User: The target is a BrnT family toxin from Fuerstiella.

Target sequence: MSWDSIIWDFEAGGNVDKVHEHGLTQDDVENALIDPVSHGISRSSGRDIIWGFALDGRLIAVPYDEIDEFTVKPVTAWYDED

Starting antibody Fv, each chain numbered sequentially: VH: QVQLQESGPGLVKPSETLSLTCTVSGGSISSSRYDWGWIRQPPGKGLEWIGSIDNSGNTNYNPSLKSRVTISVDTSKNQFSLKMNSMTAADTAVYYCARGKRPTSSPDFEFLQPPFEYWGQGTLVTVSS VL: QSALTQPPSVSGAPGQRVAISCTGSSANTKVQLSFHWYQQLPRTAPKLLIYGSRRRASGVPDRFSGSQSGTSASLVITGLQPEDEADYFCQSLDSSLRATVFGTGTKVTVL

Advisor: All structures and outcomes here are computed predictions, not experimental measurements.

User: What happens with phenylalanine in place of heavy Leu112 and light Arg54, and tyrosine in place of light Gln32?

Advisor: Predicted affinity falls, so the starting design remains the baseline. The light chain loses packing on target Trp3 and Tyr64 and a salt bridge to Asp35, perhaps outweighing heavy Phe112's new contacts.

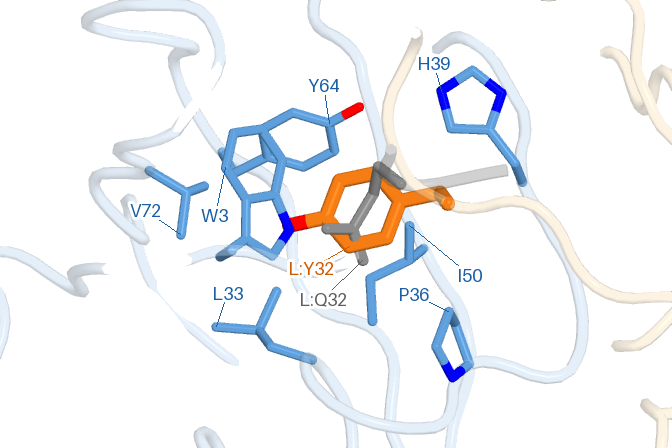
Tyrosine (orange) in place of light Gln32 (gray), near target Trp3 and Tyr64 (blue). Here and below, any dashes link polar atoms that lie close in one sampled model; a bond that most other predictions lack is treated as absent in the text.

User: And tyrosine in place of heavy Gln113, with isoleucine in place of heavy Pro114?

Advisor: Computed binding goes up sharply, making this the baseline. Where glutamine grazed target His39, tyrosine lies along Val37, Ser38 and His39 and pairs backbones with His39, plausibly securing that strand. Isoleucine makes little contact, but the mutations' contributions cannot be separated.

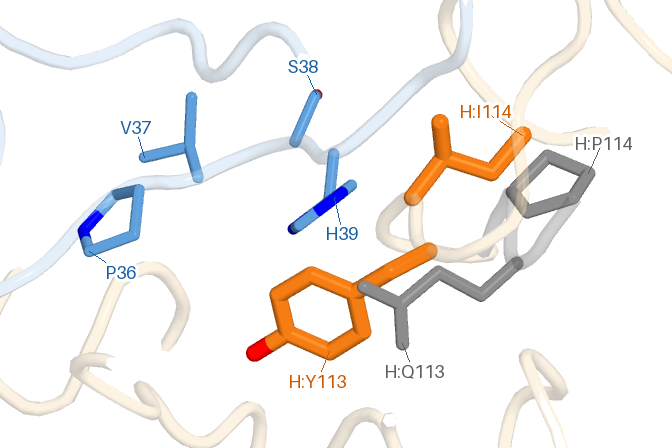
Heavy Tyr113 and Ile114 mutations beside target Val37 to His39.

User: Next, valine in place of heavy Ile29, phenylalanine in place of light Leu93 and arginine in place of light Ser95?

Advisor: This set is predicted to be helpful and carries forward. Unlike serine, arginine reaches target Ile41 and Asp48, suggesting useful charge pairing. Phenylalanine keeps leucine's contact with target His39; valine stays off the interface.

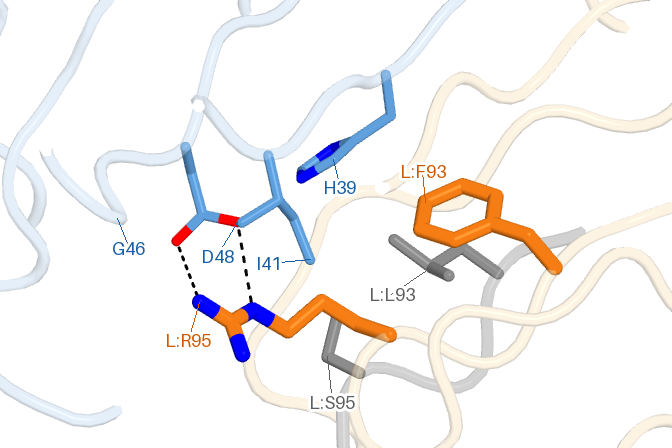
Light Arg95 and Phe93 mutations near target His39, Ile41 and Asp48.

User: Threonine in place of heavy Tyr113 and leucine in place of light Arg95?

Advisor: Predicted affinity falls steeply, and the baseline stands. Threonine only brushes target His39, while leucine gives up Ile41 and the Asp48 salt bridge. Either loss could be responsible.

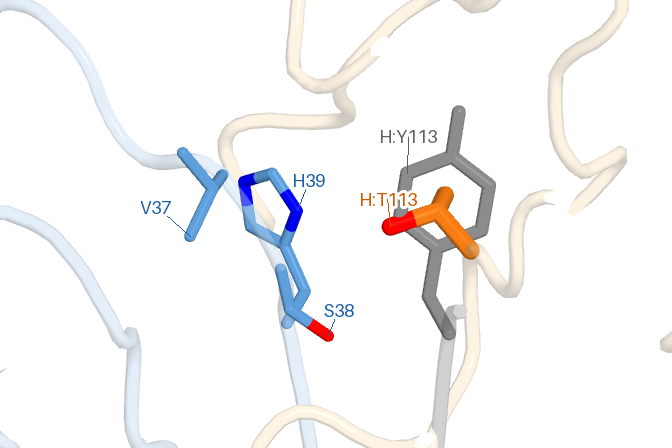
The heavy Thr113 mutation beside target Val37 to His39.

User: What about asparagine in place of heavy Tyr113, phenylalanine in place of light Tyr51 and tyrosine in place of light Arg55?

Advisor: They are predicted to be very damaging and are dropped. Asparagine loses the backbone pairing with target His39, and phenylalanine leaves Val37. Tyrosine still covers target Val37 and Phe53 but lacks arginine's charge for Asp35.

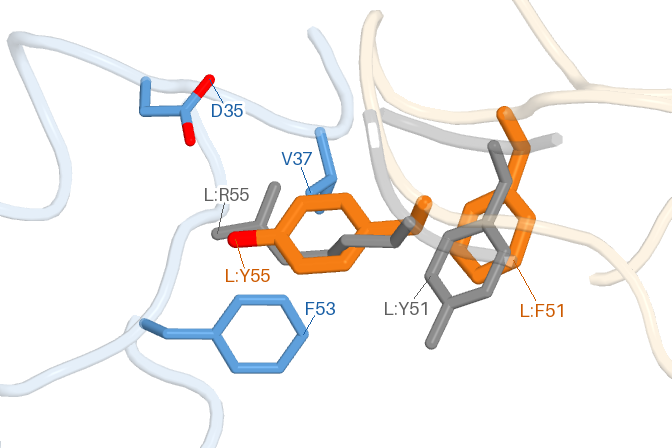
Light Tyr55 and Phe51 mutations near target Asp35, Val37 and Phe53.

User: In the heavy chain, asparagine in place of Lys101, arginine in place of Pro103, serine in place of Asp108 and phenylalanine in place of Leu112?

Advisor: Computed binding goes down markedly; none is kept. Serine retains aspartate's backbone pairing with target Arg43 but loses hydrogen bonds to Ser42 and Ser44. New packing by arginine and phenylalanine apparently cannot compensate.

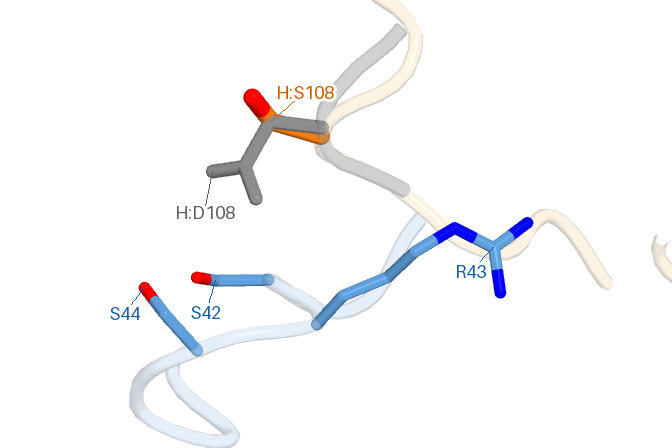
The heavy Ser108 mutation beside target Ser42 to Ser44.

User: Aspartate in place of heavy Ile114, tyrosine in place of light Leu33 and lysine in place of light Arg55?

Advisor: These are expected to reduce affinity greatly and are discarded. The arginine touched target Asp35, Val37 and Phe53, but the mutant cannot be placed reliably, so contacts offer no explanation.

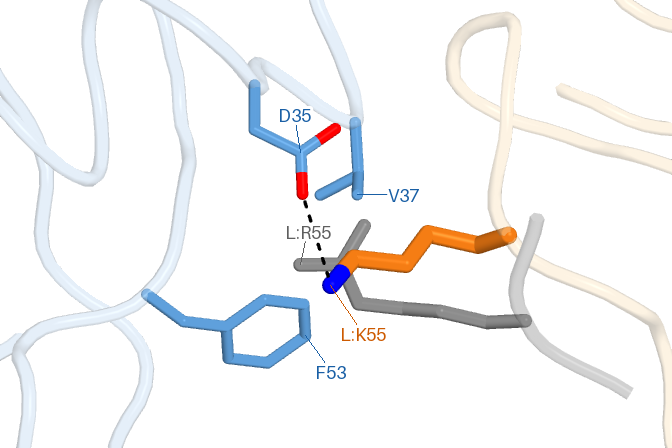
The light Lys55 mutation with target Asp35, Val37 and Phe53.

User: How about serine in place of heavy Pro103, asparagine in place of light Arg54 and glutamine in place of light Arg95?

Advisor: The trio is predicted to be tolerated, without gain, so the baseline holds. Serine keeps proline's contact with target Trp51 and hydrogen-bonds to Ser38. Salt bridges to target Asp35 and Asp48 disappear, perhaps offset by new ones to Arg43.

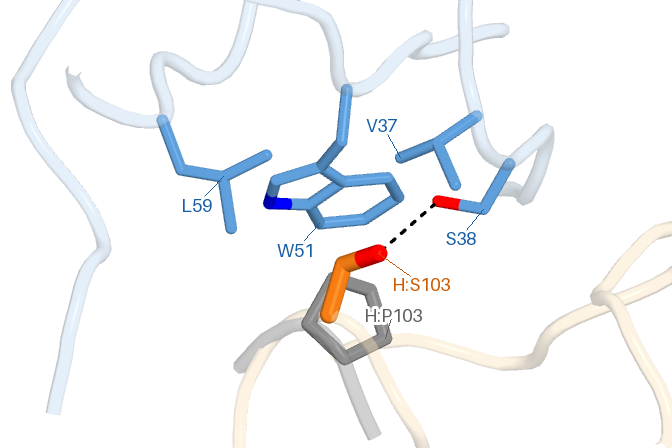
The heavy Ser103 mutation near target Ser38 and Trp51.

User: Phenylalanine in place of heavy Pro103, serine in place of heavy Tyr113, valine in place of heavy Ile114 and proline in place of light Gly52?

Advisor: Predicted affinity falls far below the unchanged baseline. Phenylalanine and proline meet target Val37, but heavy position 103 leaves target Trp51 and serine retains none of tyrosine's contacts, probably loosening the loop's grip.

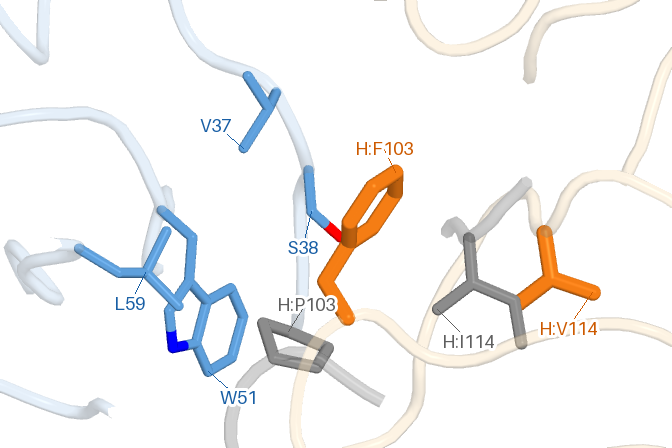
Heavy Phe103 and Val114 mutations near target Val37, Ser38 and Trp51.

User: Glutamate in place of heavy Asp108, methionine in place of heavy Phe109, isoleucine in place of heavy Tyr113 and proline in place of light Arg95?

Advisor: This round is predicted to be very harmful and is set aside. The old residues all engaged the target, phenylalanine against its hydrophobic Ile49 and Trp51. No dependable structure emerges to show what fails.

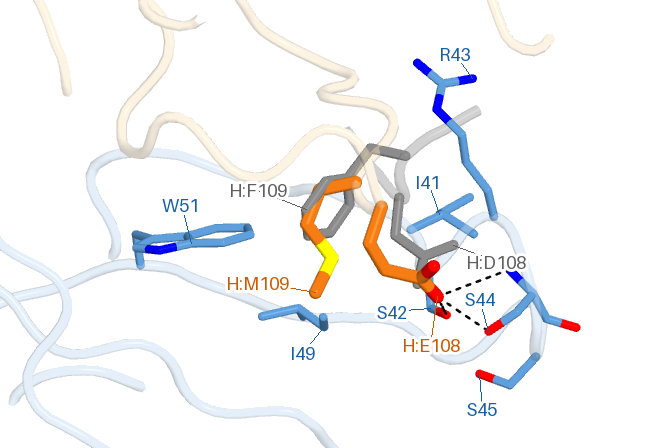
Heavy Met109 and Glu108 mutations with target Arg43, Ile49 and Trp51.

User: Arginine in place of heavy Tyr113 and light Gln32, lysine in place of light Arg54 and leucine in place of light Phe93?

Advisor: Computed binding goes down heavily, so nothing carries forward. Contacts with target Trp3, Asp35 and His39 are at stake, but the new arrangement is too uncertain to interpret.

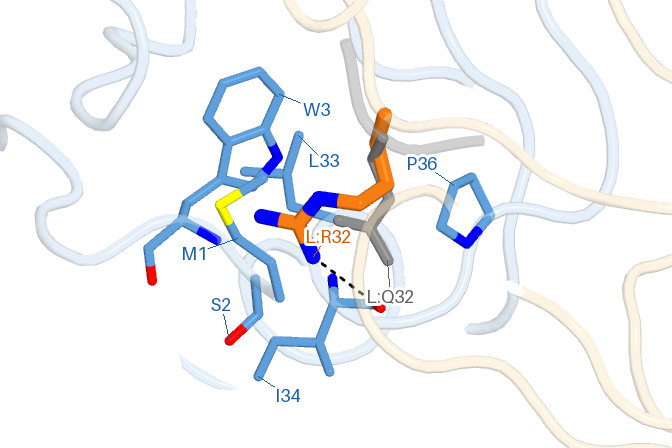
The light Arg32 mutation with target Ser2, Trp3 and Pro36.

User: Methionine in place of heavy Pro103, tyrosine in place of heavy Asp108, tryptophan in place of heavy Tyr113 and arginine in place of light Phe93?

Advisor: Together they are predicted to be highly damaging; the baseline stays. Arginine gains a salt bridge to target Asp48, but tryptophan loses backbone pairing with His39, and tyrosine forfeits aspartate's bonds to Ser42 and Ser44.

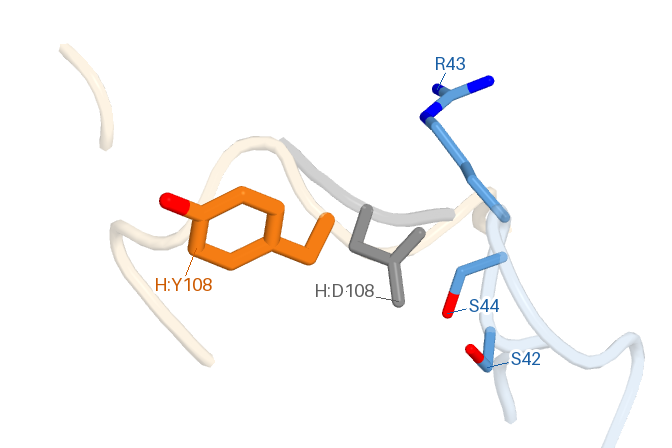
The heavy Tyr108 mutation beside target Ser42 to Ser44.

User: Tyrosine in place of heavy Glu110 and, in the light chain, glutamate in place of Ser34, serine in place of Arg95 and histidine in place of Arg98?

Advisor: Predicted affinity falls a long way, and all are dropped. Tyrosine preserves backbone pairing with target Ile41, but bonds to Pro36 and Asp48 vanish. A less positive light chain may suit this acidic target poorly.

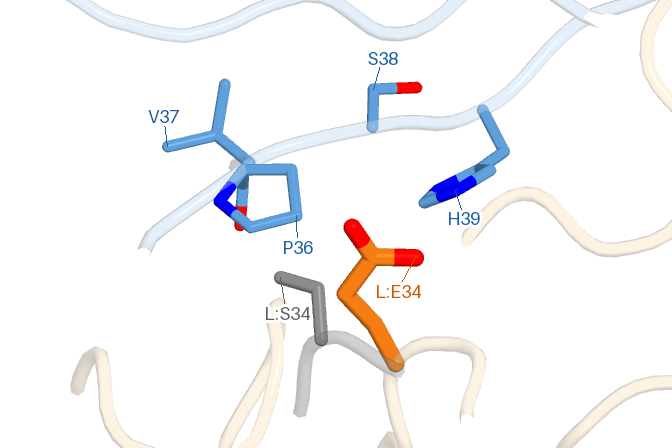
The light Glu34 mutation near target Pro36 to Ser38.

User: Tryptophan in place of heavy Tyr113 and, in the light chain, leucine in place of Gly52, lysine in place of Arg54 and asparagine in place of Arg55?

Advisor: The combination is expected to reduce affinity severely and is not adopted. Tryptophan again touches target His39 without backbone pairing. Lysine keeps a bridge to target Asp35, while asparagine loses Asp35, Val37 and Phe53.

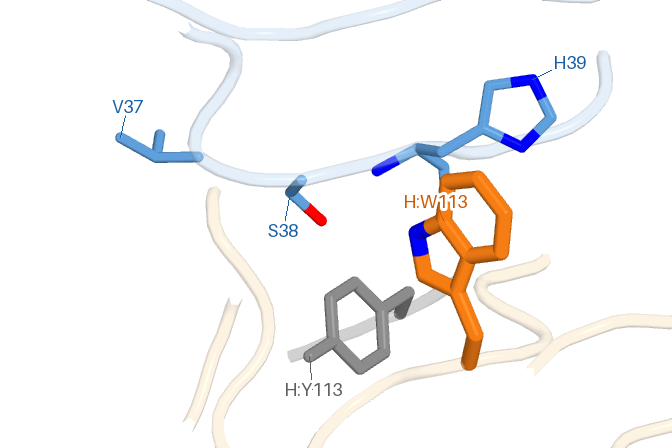
The heavy Trp113 mutation beside target Val37 to His39.

User: Asparagine in place of heavy Ser105 and light Arg55, aspartate in place of heavy Glu117 and glycine in place of light Ser34?

Advisor: Predicted affinity rises, giving a new baseline. Local contacts do not explain it: the heavy mutations make none steadily, and the light ones shed contacts with target Asp35 to Val37. The antibody shifts, however, and heavy Phe111 settles against target Ser38 to Gly40, which may help.

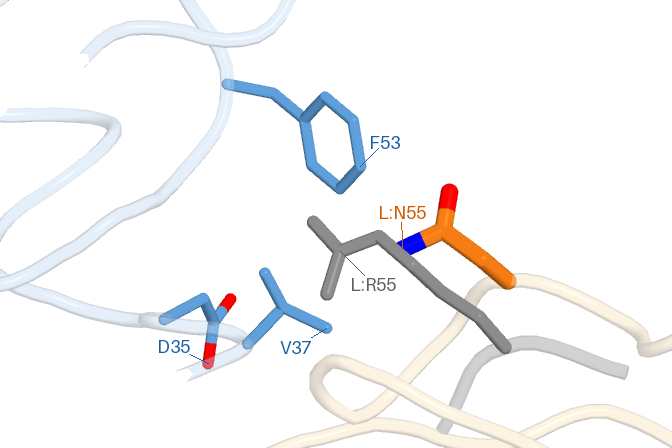
The light Asn55 mutation with target Asp35, Val37 and Phe53.

User: Glutamine in place of heavy Asn58 and isoleucine in place of light Arg95?

Advisor: The pair is predicted to be harmful and is left out. Glutamine loses a hydrogen bond to target Arg43. Isoleucine still touches target Trp3 but cannot reproduce the repositioned arginine's Glu66 salt bridge or bonds to the Ser2 and Glu69 backbones.

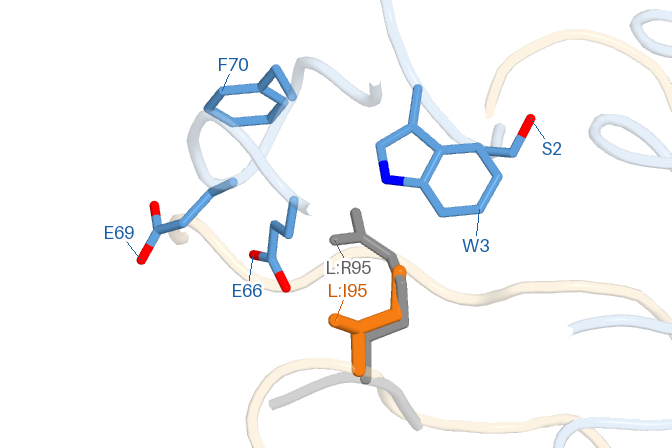
The light Ile95 mutation near target Trp3 and Glu66.

User: Which design comes out best?

Advisor: The one combining rounds two, three and fifteen, with predicted binding far above the start: VH: QVQLQESGPGLVKPSETLSLTCTVSGGSVSSSRYDWGWIRQPPGKGLEWIGSIDNSGNTNYNPSLKSRVTISVDTSKNQFSLKMNSMTAADTAVYYCARGKRPTNSPDFEFLYIPFDYWGQGTLVTVSS VL: QSALTQPPSVSGAPGQRVAISCTGSSANTKVQLGFHWYQQLPRTAPKLLIYGSRNRASGVPDRFSGSQSGTSASLVITGLQPEDEADYFCQSFDRSLRATVFGTGTKVTVL

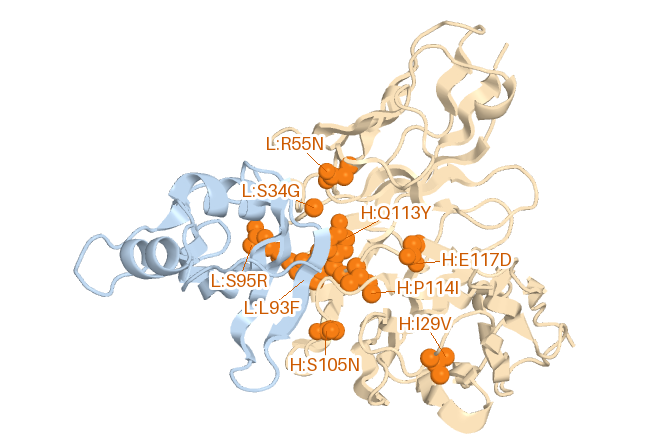
The final complex, with target pale blue, antibody pale orange and mutated side chains as orange spheres.

User: What does this target want from a binder?

Advisor: The predictions favor a heavy CDR3 that pairs backbones with target His39, Ile41 and Arg43, with aromatic heavy Phe109 and Phe111 against target Trp51 and heavy Tyr113 along target Val37 to His39. Around it they favor positive side chains: light Lys30, Arg54, Arg95 and Arg98 meet target Asp4, Asp35, Glu66 and Asp48 respectively, and heavy Arg33 meets target Asp82.

They discourage replacing heavy Tyr113, even with tryptophan, or heavy Asp108, and usually disfavor removing light Arg95. Light Arg55 can go in some combinations. Because mutations always come in groups, each single-position preference remains an inference.